A binder at this site faced a mixed chemical problem: leucine, phenylalanine and methionine side chains shared the surface with acidic helical residues and a loop bearing an arginine. Covering nonpolar groups is generally favorable, but polar and charged groups that lose their water need new partners. The target was a DUF4440 domain-containing protein from the Terrabacteria group, and the binder was a nanobody.

Target sequence: MNNSVEEVREVLERYIKGTYTADIPMLESVFHIEARMTGYLGDQLLIGTPAPFIEDMGSQASMKEQGIPYQAEVRDVEVNGSVAKATVHETGFRGSAELVDHFHLLCENGEWKIISKTFTTIG

Starting nanobody sequence: QVQLQESGGGLVQPGGSLRLSCAASGDVSKIKTVGWYRQSPGKQRELVATIFSFGFATHVYSVKGRFTISRENAKNAWYLQMNSLKPEDTGVYYCHAGFPGRKESWGQGTQVTVSS

Predicted starting complex, target first:
């Protein structure tokens, strides 16, 4: 129980670190192969998989390399057996953008993976 | 290949405004991002604002609410509207285009001086 919450949190911390450092293998590692990623970046609706997001992160110097004060907080982790949900609140994305990410995760063969990310821009 | 040319810099008093322009020539269809960077004397070049090819724009905290990056697709041009300028904003401003695989193009820069 406590281990499962900690494991889910660790996956999301890898998502956060991979985003901050543009670590493509790390970002690929947190998503299930069938994962979907849908939401609003500014006024733009993006519907698809994590692949375009990961590619975009790799198309510029990372936020870490640029010294951008990106921060993110994992909130509202709930685990029920082999499924989970959580929220990540991001600030300073690519400068000053603020986002909320709603995640769903599942555990297969002892590994937690993100199966869905739904997100929006709040500032 | 994409070539970038900045214009619109100059000398302005604190509290004043300037509008920088970045004109692009060449194959602009592959641009993923356009950014404005600045370099103050003795400091590293730093990001100011980014706009993605799909239209999302964001700014660093130090200029949020004062500067606005924008694009005009019909002219292959990007702008940085700078309002409420402060002496700390003094520097050379560069237009940057990012492409897949971290390929990039830089303009030659335009000087902005904010001085009483």
């Amino acid at each position: 129980m406590n281990n499962s919450v900690e494991e889910v949190r660790e996956v999301l911390e890898r998502y956060i670190k991979g985003t901050y450092t543009a670590d493509i293998p790390m970002l690929e590692s947190v998503f299930h192969i069938e994962a979907r990623m849908t939401g609003y970046l500014g006024d733009q609706l993006l519907i698809g998989t994590p692949a375009p997001f990961i590619e975009d992160m790799g198309s510029q110097a990372s936020m870490k390399e640029q010294g951008i004060p990106y921060q993110a907080e994992v909130r509202d982790v709930e685990v029920n057996g082999s499924v989970a949900k959580a929220t990540v609140h991001e600030t300073g994305f690519r400068g000053s953008a603020e986002l909320v990410d709603h995640f769903h995760l599942l555990c297969e063969n002892g590994e937690w993976k993100i199966i869905s990310k739904t997100f929006t821009t709040i500032g | 290949q994409v070539q970038l040319q900045e214009s619109g810099g100059g000398l302005v008093q604190p509290g004043g405004s300037l509008r920088l322009s970045c004109a692009a020539s060449g194959d602009v269809s592959k641009i993923k991002t356009v950014g404005w960077y600045r370099q103050s004397p003795g400091k590293q070049r730093e990001l100011v604002a980014t706009i993605f090819s799909f239209g999302f724009a964001t700014h660093v905290y130090s200029v949020k609410g004062r500067f606005t990056i924008s694009r005009e697709n019909a002219k292959n041009a990007w702008y940085l509207q700078m309002n409420s300028l402060k002496p700390e904003d003094t520097g050379v401003y560069y237009c940057h285009a990012g492409f897949p695989g971290r390929k990039e193009s830089w303009g030659q820069g335009t000087q902005v001086t904010v001085s009483s």

Nothing here was measured; structures and outcomes alike came from computation. Each mutant was built from, and compared with, the baseline, meaning the best design up to that point.

## Mutant 1: F56Y

Binder Phe56, in CDR2, rested against target Leu41 and Gly42. Adding a hydroxyl through F56Y was predicted to weaken binding. The tyrosine kept those contacts and also reached target Thr121, so the contacts alone did not explain the loss. Partly burying an unpaired hydroxyl may have been costly.

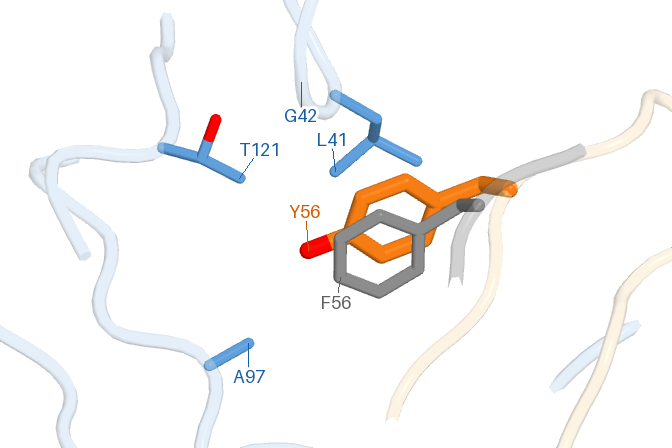
F56Y beside target Leu41, Gly42 and Thr121, with the old side chain gray, the new one orange and target residues blue. Dashes in these pictures mark polar contacts in a single prediction; the text follows the consensus of the predictions, so the two can differ.

## Mutant 2: F56D

F56D exchanged the same ring, lying on target Leu41 and Gly42, for a short carboxylate. The calculation strongly disfavored it. The nanobody could no longer be placed reliably, plausibly because a charge that prefers water had replaced a nonpolar contact.

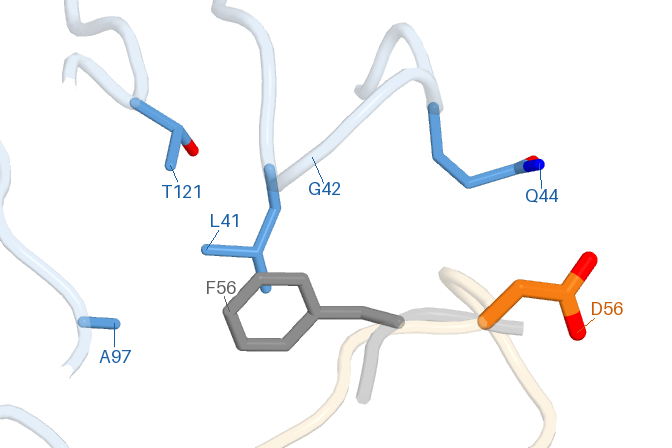
F56D laid onto the earlier design's pose, near target Leu41, Gly42 and Gln44.

## Mutant 3: F56I

F56I offered target Leu41 and Gly42 a branched aliphatic side chain in place of the ring. This mutant was inferior by the score. Isoleucine held Leu41 but lost Gly42, and new packing of binder Phe52 on target Met57 and Phe93 did not compensate. Size and shape appeared to matter alongside hydrophobicity.

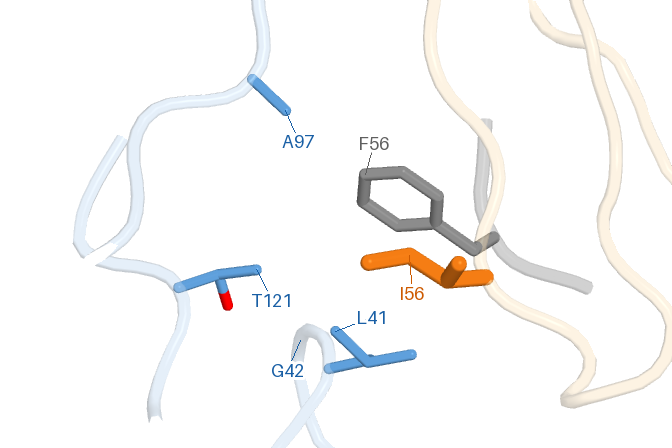
F56I with target Leu41, Gly42, Ala97 and Thr121.

## Mutant 4: T58Y

Binder Thr58, in CDR2, lay against target Arg94, and T58Y put an aromatic ring there. The result was a large predicted loss. No dependable binding geometry emerged, suggesting that the ring lacked room beside the target loop.

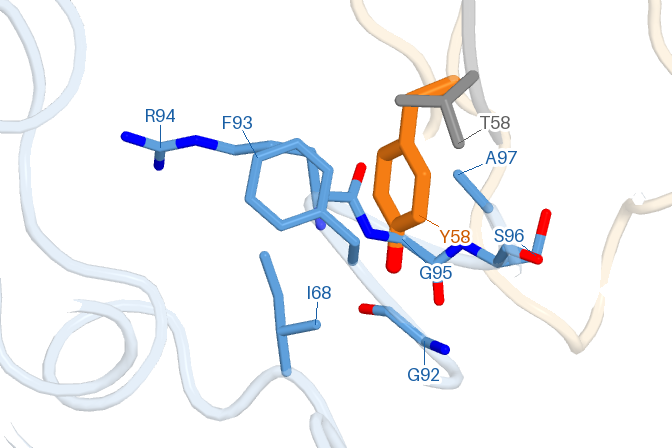
T58Y superimposed on the earlier design's pose, with target Ile68 and Gly92 through Ala97.

## Mutant 5: T50K

Binder Thr50, also in CDR2, only grazed target Gln60. T50K, which introduced a long cationic side chain, was predicted to weaken binding greatly. The modelled complex was too uncertain to yield contacts, but repulsion from nearby target Arg94, crowding, or both could have been responsible.

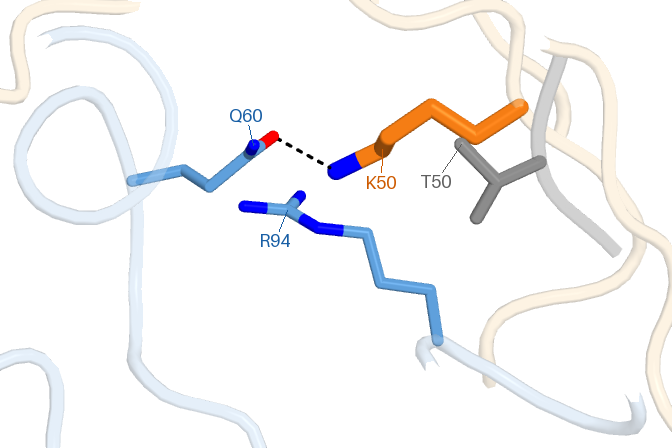
T50K near target Gln60 and Arg94.

## Mutant 6: F99D

In CDR3, binder Phe99 made only glancing contact with target Ser59. The acidic replacement F99D was disfavored by the calculation. Aspartate remained just as peripheral, while binder Arg102 lost its salt bridge to target Glu65 and its hydrogen bond to the backbone of target Gln60. The new charge may have drawn that arginine away from its partners.

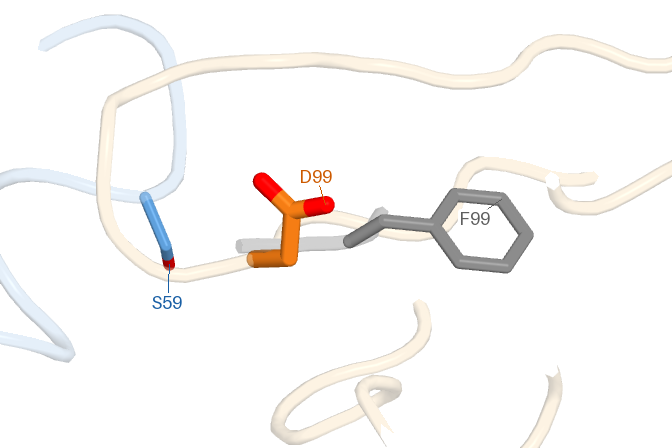
F99D beside target Ser59.

## Mutant 7: F99Q

F99Q replaced the same phenylalanine, at the edge of target Ser59, with a neutral amide. It brought a predicted gain and became the baseline.

Glutamine merely brushed target Gly58 and Ser59. Elsewhere, binder Thr33 gained packing on target Asp56 and a hydrogen bond to Ser59, and binder Phe52 met target Phe93, although some contacts disappeared, including that of binder Tyr61 with target Pro69. The benefit was probably indirect, with an uncharged polar residue letting the loops settle differently.

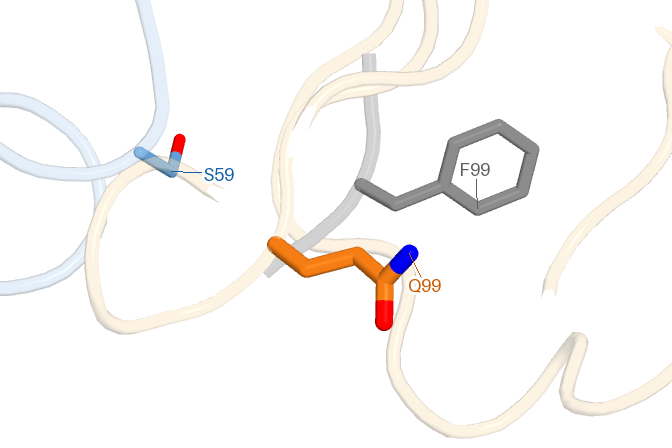
F99Q beside target Ser59.

## Mutant 8: T58H

With F99Q carried forward, T58H placed an imidazole where binder Thr58 touched target Arg94. The mutant was far inferior by the score, and its position on the target was unresolved. Together with the tyrosine result, this suggested a space that suited a compact side chain and excluded rings.

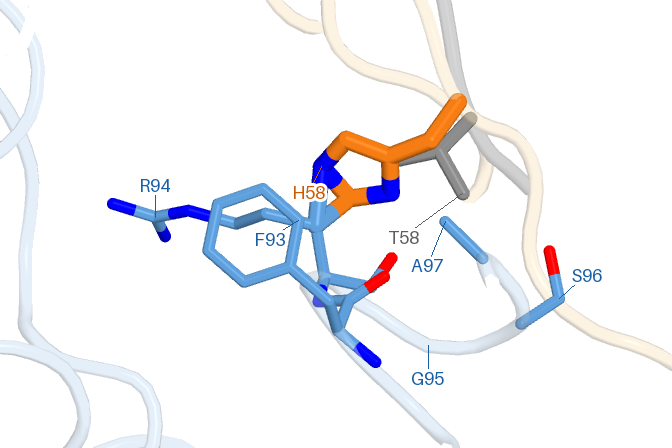
T58H alongside target Phe93 through Ala97.

## Mutant 9: E104A

Binder Glu104, in CDR3, had marginal contact with target Ser59 and Ala61. Trimming it with E104A produced a large predicted loss. Alanine had no persistent target partner, binder Lys32 lost its salt bridge to target Glu55, and binder Thr33 lost packing on target Asp56 and Gln60. The CDR2 phenylalanines gained contacts, hinting at a shifted pose. Glutamate may have helped organize the binding loops despite touching the target so little.

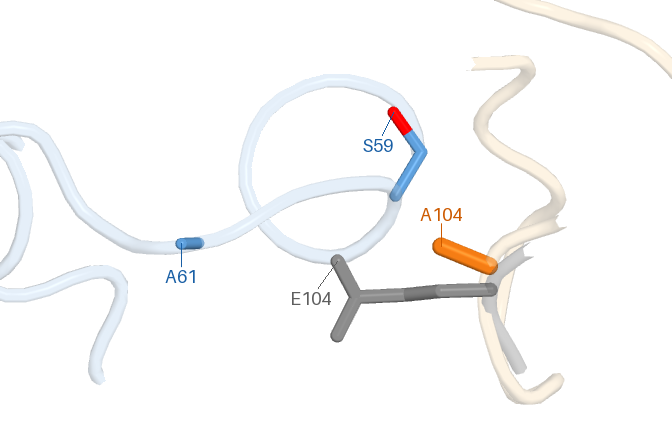
E104A near target Ser59 and Ala61.

## Mutant 10: T50D

In this baseline, binder Thr50 was just within reach of target Gln60 and Arg94. T50D, adding a negative charge with little change in size, was predicted to strengthen binding and joined F99Q in the baseline.

Aspartate packed against Arg94 and formed a salt bridge with it. Binder Thr33 also traded its packing on target Asp56 and its bond to target Ser59 for hydrogen bonds with Asp56. Charge complementarity was the likely cause, consistent with the opposite outcome for lysine.

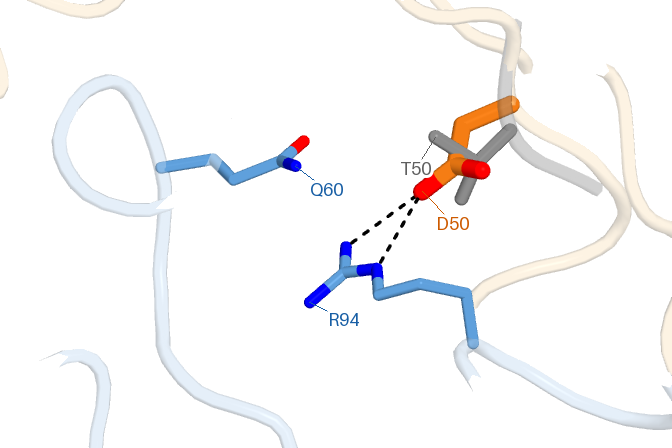
T50D with target Gln60 and Arg94.

## Mutant 11: F52H

Binder Phe52, in CDR2, now nestled among target Phe53, Asp56, Met57, Phe93 and Arg94. F52H made its ring smaller and more polar, and the calculation disfavored the mutation. Histidine retained only a faint contact with Asp56, probably because it matched this largely nonpolar cluster poorly.

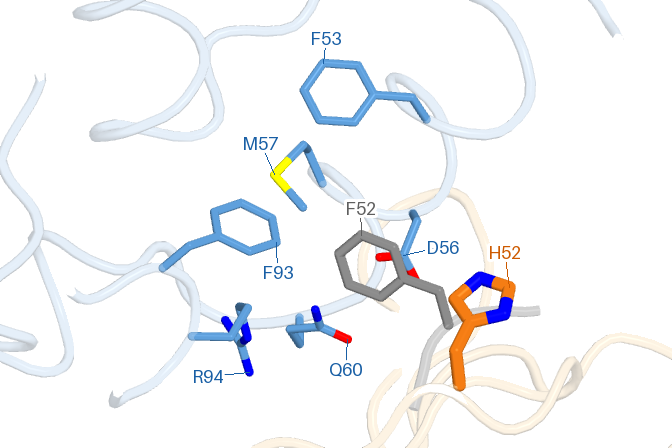
F52H among target Phe53, Asp56, Met57, Phe93 and Arg94.

## Mutant 12: T33I

Binder Thr33, in CDR1, hydrogen-bonded to target Asp56 and leaned on target Gln60. T33I removed its hydroxyl and left predicted binding essentially unchanged, so the baseline kept threonine. Isoleucine preserved the bond from its own backbone to Asp56 and packed against both target residues. Added packing may have offset the lost side-chain hydrogen bonds.

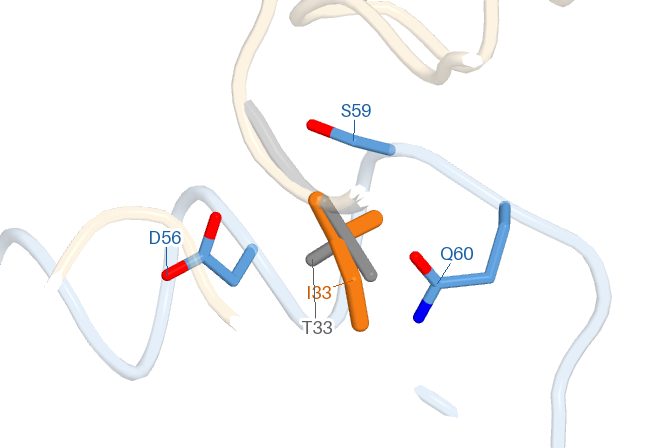
T33I beside target Asp56, Ser59 and Gln60.

## Mutant 13: R102L

Binder Arg102, in CDR3, lay along target Ser59, Gln60 and Ala61, with a backbone hydrogen bond to target Gly58 and a salt bridge to target Glu65. R102L gave a predicted loss. Leucine still touched Ser59 and Gln60 but made neither polar interaction, suggesting that arginine's reach and charge were useful here.

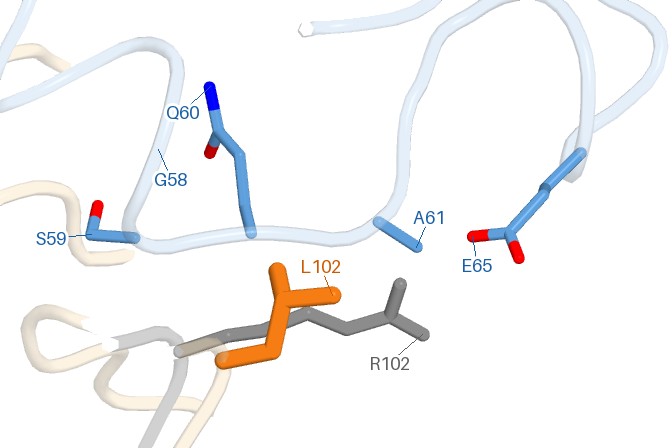
R102L with target Gly58 through Ala61 and Glu65.

## Mutant 14: S53R

Binder Ser53, in CDR2, hydrogen-bonded to target Asp56 through both backbone and side chain. S53R, which put a positive charge at this position, was strongly disfavored by the calculation. Arginine found no lasting target contact, and neighboring binder Phe54 lost its packing on target Pro52 and Phe53. Although opposite in charge to Asp56, arginine was probably too long for the close fit serine had made.

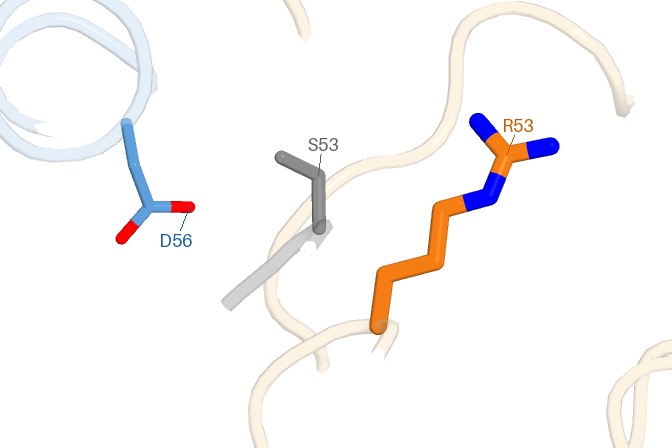
S53R near target Asp56.

## Mutant 15: F56Y

F56Y returned in a different setting, as binder Phe56 now contacted target Leu41, Phe93, Ala97, Leu99 and Thr121. It was again predicted to weaken binding. Tyrosine kept all these partners except Leu99, and binder Phe52 lost contact with target Phe53. The hydroxyl may have kept the ring from seating fully in this hydrophobic patch.

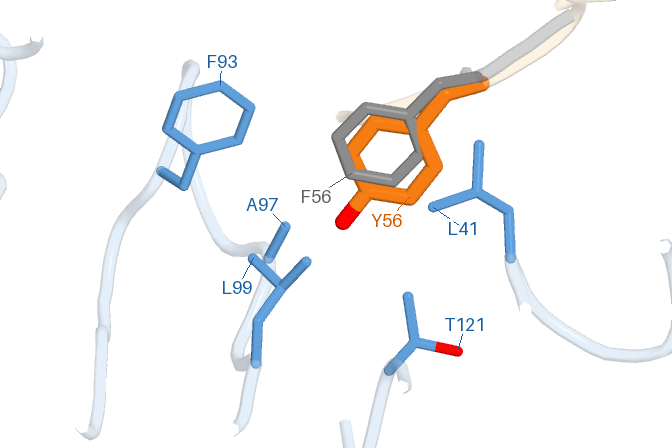
F56Y among target Leu41, Phe93, Ala97, Leu99 and Thr121.

## Mutant 16: D50Y

Binder Asp50 formed an ion pair with target Arg94, and D50Y substituted a bulky neutral ring. The mutant was far inferior by the score. Tyrosine packed against Arg94 and hydrogen-bonded to target Gln60, but the salt bridge vanished, as did the hydrogen bonds between binder Thr33 and target Asp56. Lost charge and added bulk probably both contributed.

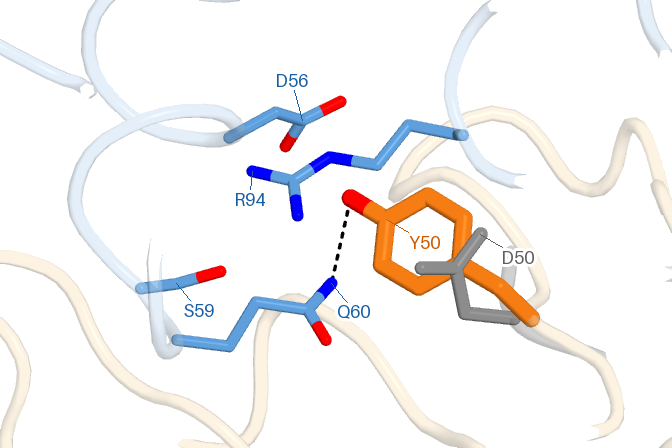
D50Y with target Asp56, Ser59, Gln60 and Arg94.

## The final design and the target's preferences

The best design carried F99Q and T50D. It was far superior to the starting nanobody by the score, and its interface was predicted with confidence.

Final nanobody sequence: QVQLQESGGGLVQPGGSLRLSCAASGDVSKIKTVGWYRQSPGKQRELVADIFSFGFATHVYSVKGRFTISRENAKNAWYLQMNSLKPEDTGVYYCHAGQPGRKESWGQGTQVTVSS

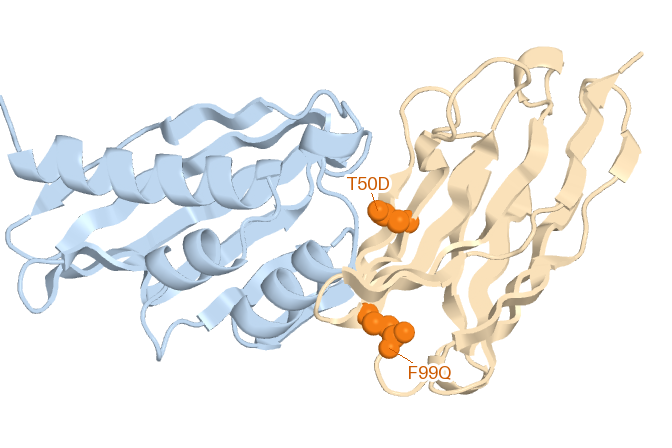
The whole final complex, with the target pale blue, the binder pale orange and the side chains changed by T50D and F99Q as orange spheres.

The predictions favored a nonpolar core supplied by CDR2. Binder Phe52 covered target Phe53, Met57 and Phe93, while binder Phe56 occupied the patch around target Leu41 and Leu99, and phenylalanine was preferred to every replacement tried at either position. Binder Phe54 extended this packing, and binder His59 paired its backbone with that of target Ser96, though neither was varied.

Around that core, the calculation favored matched polar groups: a short acid at binder position 50 for target Arg94, a small hydrogen-bonding residue at binder position 53 for target Asp56, and arginine at binder position 102 for target Glu65. Elsewhere on the binder, it preferred compact threonine at 58, neutral glutamine at 99 and glutamate at 104, while position 33 accepted threonine or isoleucine.

The binder changes to avoid, by these predictions, were added polarity at 52 or 56, isoleucine at 56, bulky side chains at 50, 53 or 58, an acid at 99, and removal of the charged side chains at 102 or 104.